Side-chain swaps in a minibinder against an Inovirus-type Gp2 protein

The target was the Inovirus-type Gp2 protein of Colwellia sp. MB02u-6, or possibly one domain of it: MALDRLFRLCQTMLYYYSRVFIVRIDLHPVDFSADNKVMSIFLNKFISKLEKQYQCKVGYFCAREQNKSDKQHYHLALLLSGHKAMLPHNILTQLKTDWIQHCQGSVYFVDKPYYVIYRGDKASINPAIYRLSYLIKNHTKEHNKPANSYLCNVIKLKPNNKGNVLNEKLLVDPLITHQMLSK

The starting design was a minibinder of 66 residues: NDKEEYLREELELLKKIRKAIREYEKKYEEEKKKGSSPETINEIRDILSGIRSFYEQQLEHYEAAQ

Predicted complex (target, then binder):
Amino acid sequence: MALDRLFRLCQTMLYYYSRVFIVRIDLHPVDFSADNKVMSIFLNKFISKLEKQYQCKVGYFCAREQNKSDKQHYHLALLLSGHKAMLPHNILTQLKTDWIQHCQGSVYFVDKPYYVIYRGDKASINPAIYRLSYLIKNHTKEHNKPANSYLCNVIKLKPNNKGNVLNEKLLVDPLITHQMLSK
Amino acid sequence: NDKEEYLREELELLKKIRKAIREYEKKYEEEKKKGSSPETINEIRDILSGIRSFYEQQLEHYEAAQ
């Protein structure tokens, strides 16, 4: 389920980094595609580039939106170490350049595209999760197949000495986030 | 100590964000002077709006952490 993957991605990034930088941007390809191969290939290349550039793990969550229009739209969130990614506008300009080169598509900057979440800080985490979860809203994706509705990478967790990898008390309360989404 | 290092990192981030704002303000004025397309000018404005919002977020965080 898309929400569970978004939540786990955020938990994993906060496990590795006490400060996680989030970048939101919308991407439009030139042509309709029934699959997400153009986006998947792009994201794999771009994420690898950012991981090398910033020397940190990079997460992404990308929701596909297609209504009665004949082209799909993508809502992308990138997650990076907030200690390594110090010039947020550079990520967006690189993404635009690379996206245009990849498929001649276009990008659209969203309102308040940059924000930070801090490990154990509900005041930063809850609003960010709420905003990201809005991308999963069912009525904007009512005609999409579930398997084709989003793309998300998986970041491997390395257990610590106590064997405790994920701790719900360190992150957003899943019940509160679920309740916010079901409204 | 860890708090001092944390605040130092936040201050450094604030300075870099302010520098980016000034750079994009200059770019905005330059593209307007050149008579660039509305699409180009609006894109710079959107980037500026995002960076300014980020600056205010981080400033609030820094002040609360002091």

The binder met the target with two helices. On the first, Glu10 formed a salt bridge with target Arg19, while Glu12, Leu13 and Lys16 lay against target Met86, and Tyr24 against target His89. On the second, Glu43, Asp46 and Ile47 gathered around target Phe109, with Glu43 also pairing with target Lys96. Further along, binder Phe54 sat among the target's Phe21, Pro88, Tyr114 and Val116, and binder Gln57, Gln58 and His61 followed the target strand from Tyr114 to Tyr118.

All structures and binding changes described here were computed by a predictive model, and none was measured in the laboratory.

The first variant, F54M, rendered the binder neither more nor less potent in predicted binding. The flexible methionine kept the ring's contacts with target Tyr114 and Val116, but exchanged Phe21 and Pro88 for Met86. The binder also shifted, losing its salt bridges to target Arg19 and Lys96 while its Glu10 gained a hydrogen bond to target His83. Gains and losses may have cancelled, and the starting design remained the running best.

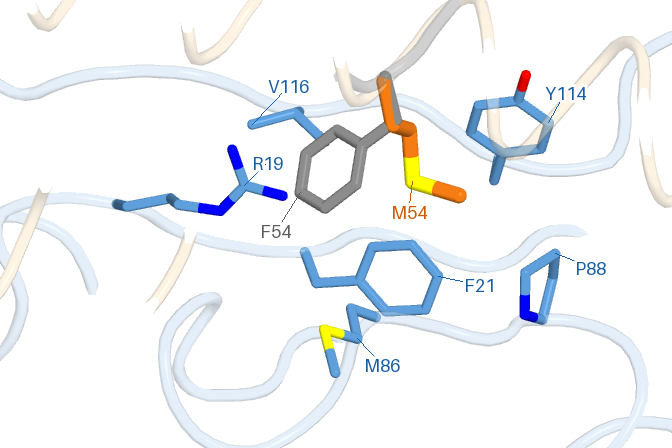
F54M is shown with the old binder laid onto the new pose, the old side chain in gray, the new one in orange, and target Arg19, Phe21, Met86, Pro88, Tyr114 and Val116 in blue. Here and below, any dashes link polar atoms that lie close in one sampled model; the text counts only contacts that most of the models share.

Predicted binding, given S53D, dropped. Ser53, on the binder's second helix, had only grazed target Lys112. An aspartate might seem a good partner for a lysine, but the variant could not be placed reliably on the target, so no contacts were available to explain the loss.

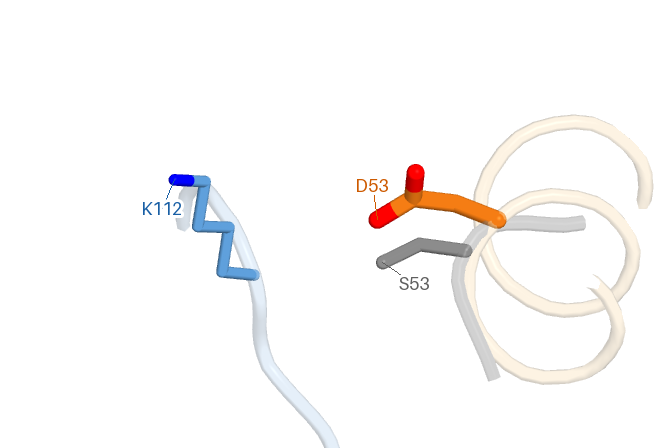
S53D is shown beside target Lys112.

Following E9D, the modelled complex was about equally stable. Glu9, on the binder's first helix, had brushed target Arg19 and His83, and the shorter aspartate brushed only Arg19. Such marginal contacts probably contributed little, and the swap was not kept.

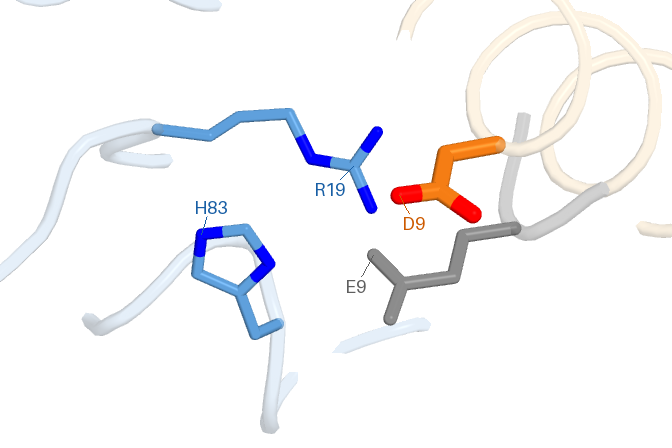
E9D is shown with target Arg19 and His83.

Together, I51L and Q58V rendered the binder far more potent in predicted binding. On the second helix, Leu51 kept the isoleucine's contact with target His89 and also reached Tyr114. Gln58 had rested on target Val116 and hydrogen-bonded to Tyr118, whereas the smaller valine scarcely met either. Elsewhere, binder Leu13 moved from target Met86 to Arg19, binder Ile17 settled against target Leu87, and binder His61 gained a hydrogen bond to target Asp121. The pair may have let both helices seat better, although neither swap was tested alone. This variant became the running best.

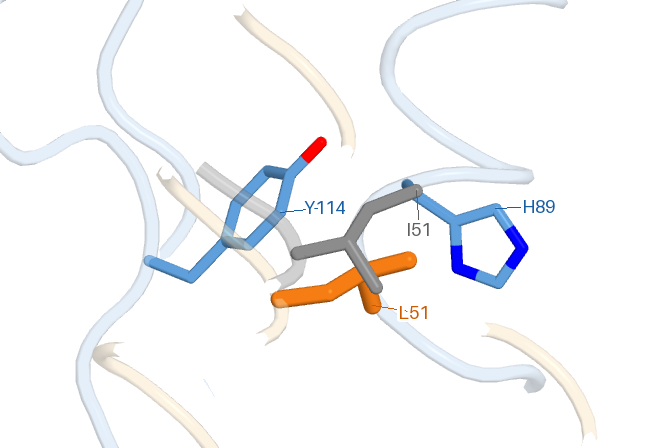
I51L is shown with target His89 and Tyr114.

Given F54M on this new background, predicted binding rose. Methionine retained the phenylalanine's contacts with target Phe21, Pro88, Tyr114 and Val116 and traded Tyr115 for Leu87, while binder Val58 closed onto target Val116. A flexible nonpolar chain seemed to suit this pocket better once positions 51 and 58 had changed, which showed how the value of a swap can depend on its neighbours. The running best now carried I51L, F54M and Q58V.

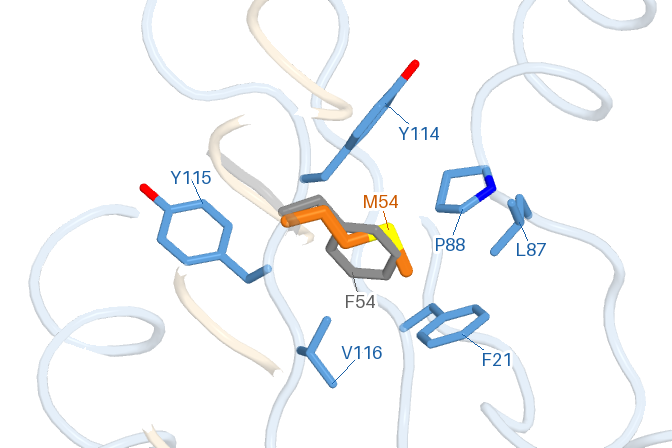
F54M is shown among target Phe21, Leu87, Pro88, Tyr114, Tyr115 and Val116.

Following E9D and D46I, the complex was predicted to be about as stable as the running best. Binder Asp9 turned glancing contacts into a salt bridge with target Arg19 and a hydrogen bond with His83. Ile46 lay on target Phe109, as the aspartate had, and added Pro113. However, binder Met54 and Gln57 lost their respective packing and hydrogen bond with target Tyr114, perhaps offsetting those gains. Neither swap was retained.

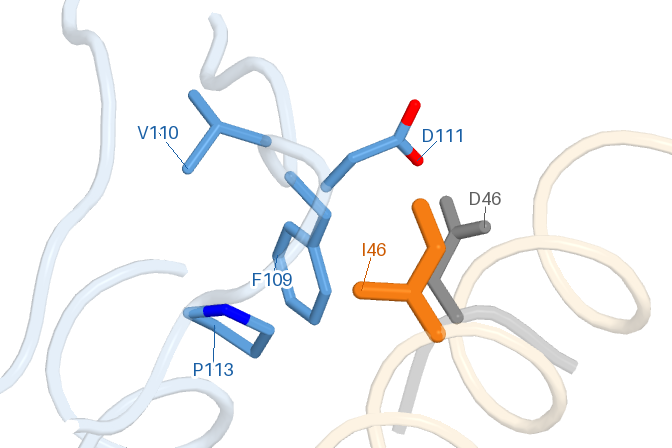
D46I is shown with target Phe109, Val110, Asp111 and Pro113.

I17N rendered the binder far less potent in the prediction. Ile17, on the first helix, had rested against target Leu87, whereas asparagine found no lasting partner. A polar amide is a poor match for a leucine side chain, so the loss of this hydrophobic contact was the likely cause.

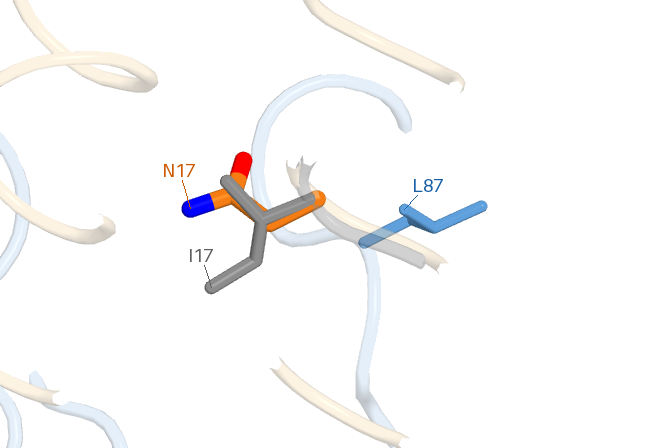
I17N is shown beside target Leu87.

Computed binding, given A20G and S53I, dropped steeply. Ala20, on the first helix, had lightly touched target Leu87 and His89, and glycine held neither. Ile53 pressed more fully on target Lys112 than serine had, but binder Ile17 left target Leu87 and binder Gln57 lost its hydrogen bond to target Tyr114. Glycine may have loosened the helix, or the bulkier isoleucine may have disturbed the fit; the two effects could not be separated.

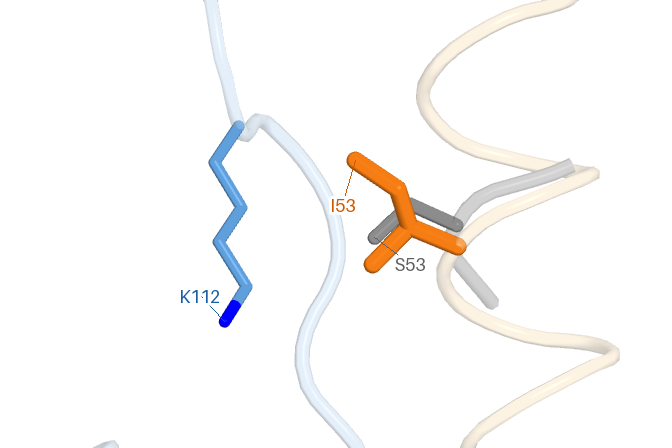
S53I is shown beside target Lys112.

Following D46I alone, the modelled complex was about equally stable. The isoleucine again added target Pro113 to the existing Phe109 contact, and again the target's Tyr114 lost its ties to binder Met54 and Gln57, and its Val116 parted from binder Val58. Extra nonpolar packing here apparently only redistributed the contacts, and the running best stood.

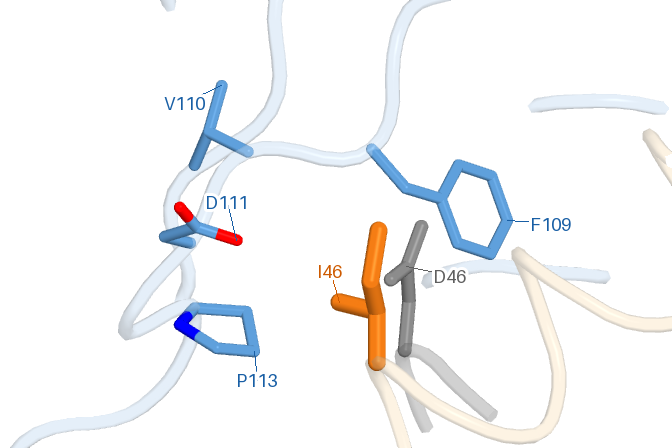
D46I is shown near target Phe109, Val110, Asp111 and Pro113.

H61Y rendered the binder far less potent in modelled binding. His61, near the end of the second helix, had leaned on target Tyr118 and hydrogen-bonded to Asp121. Tyrosine touched both but made no such bond, and binder Ile17 lost target Leu87. The larger ring plausibly both missed the polar interaction and disturbed the seating of the first helix.

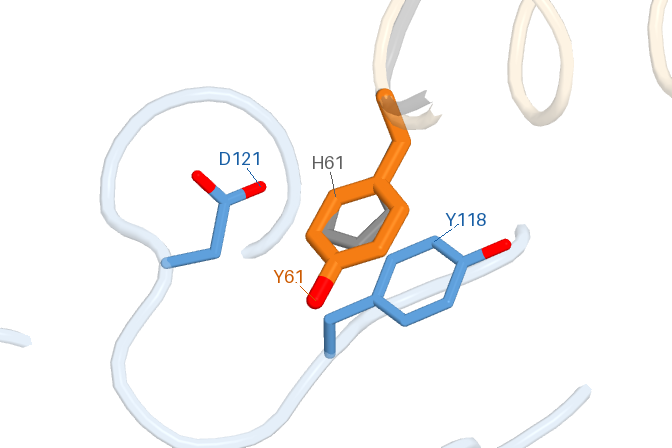
H61Y is shown with target Tyr118 and Asp121.

Expected binding, given E30S and H61Y, dropped sharply. Position 30, on the first helix, made no persistent target contact as either glutamate or serine. The binder again lost the hydrogen bond to target Asp121 and the contact of its Ile17 with target Leu87, so the tyrosine seemed sufficient to explain the result.

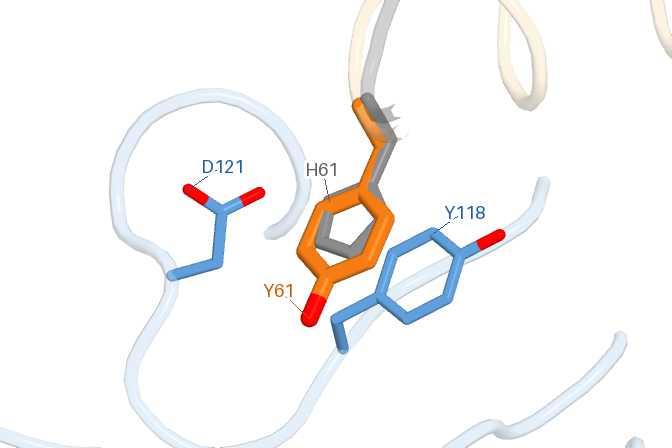
H61Y, in the variant with E30S, is shown with target Tyr118 and Asp121.

Following K33A and H61Y, the predicted complex was far less stable. Neither lysine nor alanine at position 33 of the first helix engaged the target, and the same interactions disappeared as with H61Y alone. Tyrosine was again the probable cause.

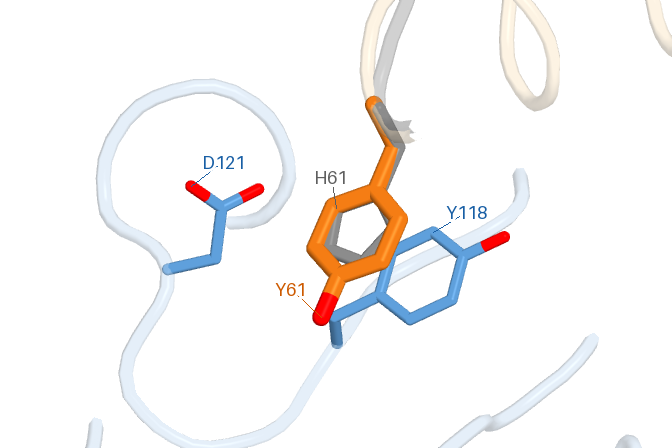
H61Y, in the variant with K33A, is shown with target Tyr118 and Asp121.

E63N left the binder's predicted potency about the same. Neither the acid nor the amide, near the binder's C-terminus, held a contact with the target, so the charge probably mattered little. The swap was set aside.

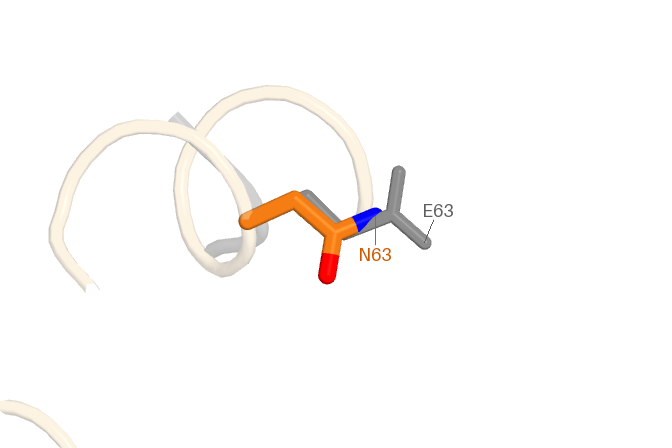
E63N is shown with no target residue near enough to draw.

Modelled binding, given I17L and Q57N, dropped greatly. Leucine, although as hydrophobic as isoleucine, did not keep the contact with target Leu87. Gln57 had hydrogen-bonded to the backbone of target Tyr114 and Val116, and asparagine, one methylene shorter, reached neither. Binder Leu51 also left target His89. Either shape at position 17 or reach at position 57 could have been responsible, or both.

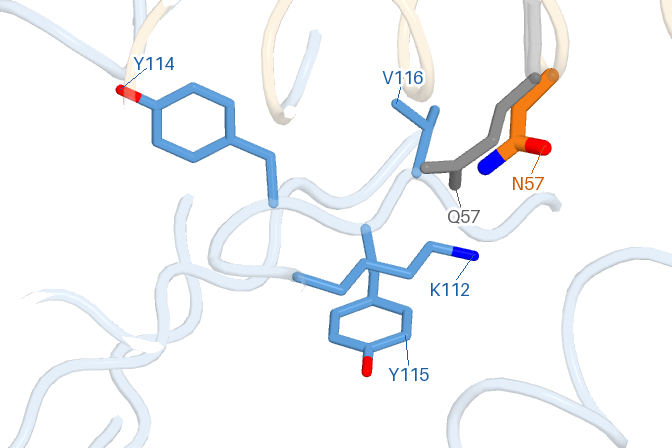
Q57N is shown with target Lys112, Tyr114, Tyr115 and Val116.

Following E39Q, the computed complex was about equally stable. Position 39, early in the second helix, had no regular target partner with or without its charge, which fitted the lack of change. The running best was retained.

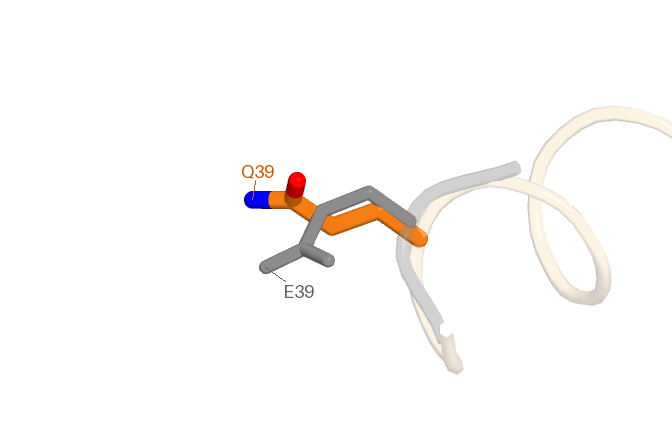
E39Q is shown without target residues, none being close enough to draw.

E39Q with D46I rendered the binder neither more nor less potent in the prediction. Gln39 now skimmed target Lys96 and Val107, and Ile46 once more covered target Phe109 and Pro113. Binder Ile47 lost target His89, however, and binder Gln57 lost its bond to target Tyr114. As in the other D46I variants, the loss of that bond appeared tolerable, but nothing was carried forward.

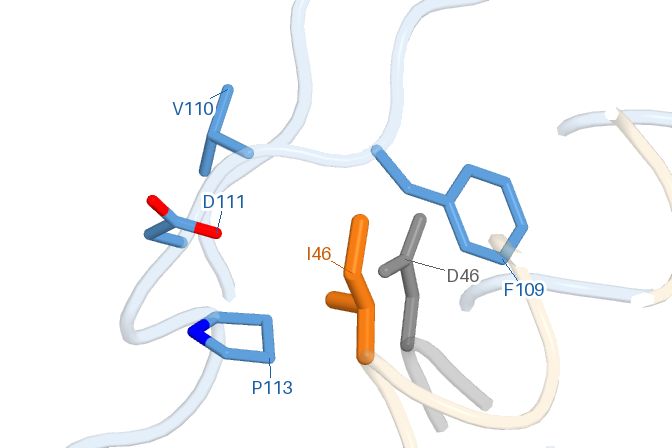
D46I, in the variant with E39Q, is shown with target Phe109, Val110, Asp111 and Pro113.

Predicted binding, given E10R and I17V, dropped far below that of the running best. Glu10 had formed a salt bridge with target Arg19 and a hydrogen bond with Tyr118. Arginine lost both, pairing instead with target Asp121 while still lying on Tyr118. The smaller Val17 did not hold target Leu87. Reversing the charge near Arg19 and trimming the hydrophobic contact were both plausible causes, and neither was isolated.

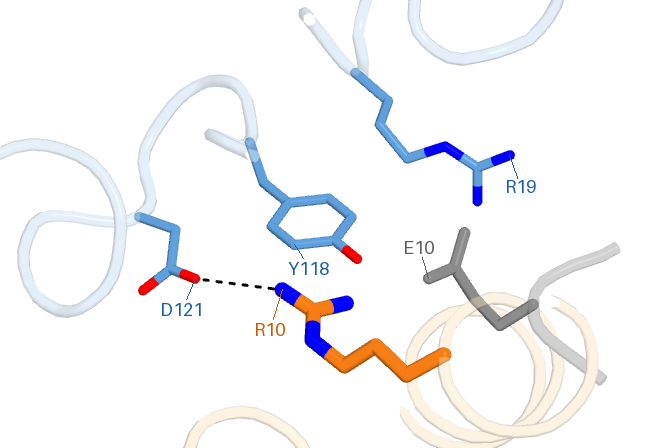
E10R is shown with target Arg19, Tyr118 and Asp121.

Following L51V and H61I, the complex was predicted to be far less stable. Leu51 had spanned target His89 and Tyr114, and His61 had engaged target Tyr118 and Asp121. Valine has less reach, and an isoleucine side chain cannot hydrogen-bond, but these explanations remained conjecture because no dependable pose emerged.

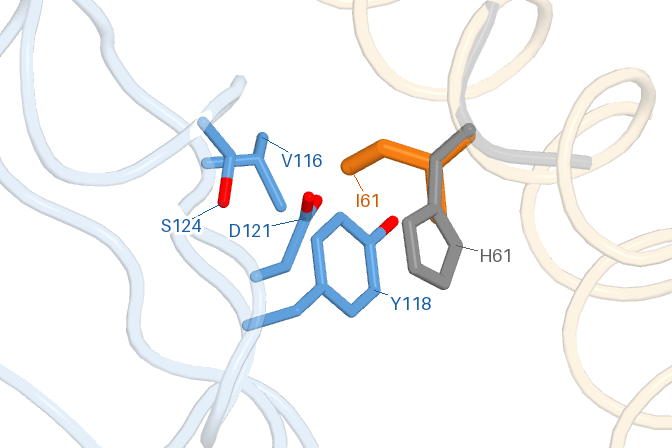
H61I is shown with the variant laid onto the earlier design's pose, near target Val116, Tyr118, Asp121 and Ser124.

The best design overall carried I51L, F54M and Q58V, had a confidently modelled interface, and was predicted to bind far better than the start: NDKEEYLREELELLKKIRKAIREYEKKYEEEKKKGSSPETINEIRDILSGLRSMYEQVLEHYEAAQ

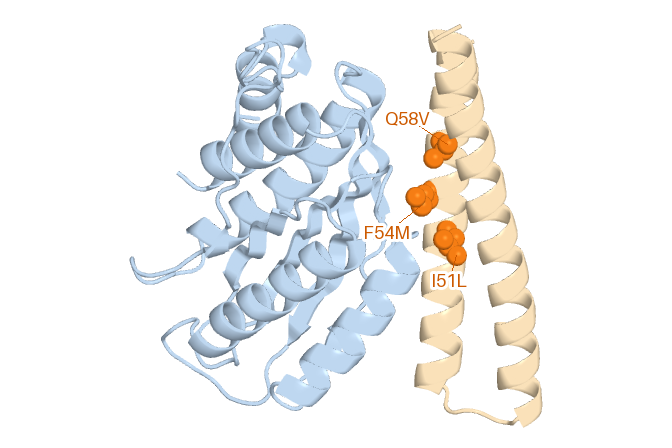
The whole final complex is shown with the target in pale blue, the binder in pale orange, and the side chains that differ from the start as orange spheres.

The predictions favored a closely fitted nonpolar centre. Binder Leu51 lay against target His89 and Tyr114, and a small Val58 against target Val116. With that pair in place, methionine was preferred to phenylalanine at position 54, among target Phe21, Leu87, Pro88, Tyr114 and Val116. Binder Ile17 covered target Leu87, and every variant that lost this contact fared far worse.

Around that centre, the predictions favored keeping polar side chains of suitable length and charge: binder Glu10 for target Arg19 and Tyr118, binder Gln57 for the target strand's backbone, and binder His61 for target Asp121. They argued against asparagine at binder position 17, aspartate at 53 and tyrosine at 61. Less certainly, since these came only in pairs, they disfavored arginine at 10, leucine or valine at 17, glycine at 20, valine at 51, isoleucine at 53 or 61, and asparagine at 57. The swaps tried at binder positions 9, 39, 46 and 63 made little predicted difference.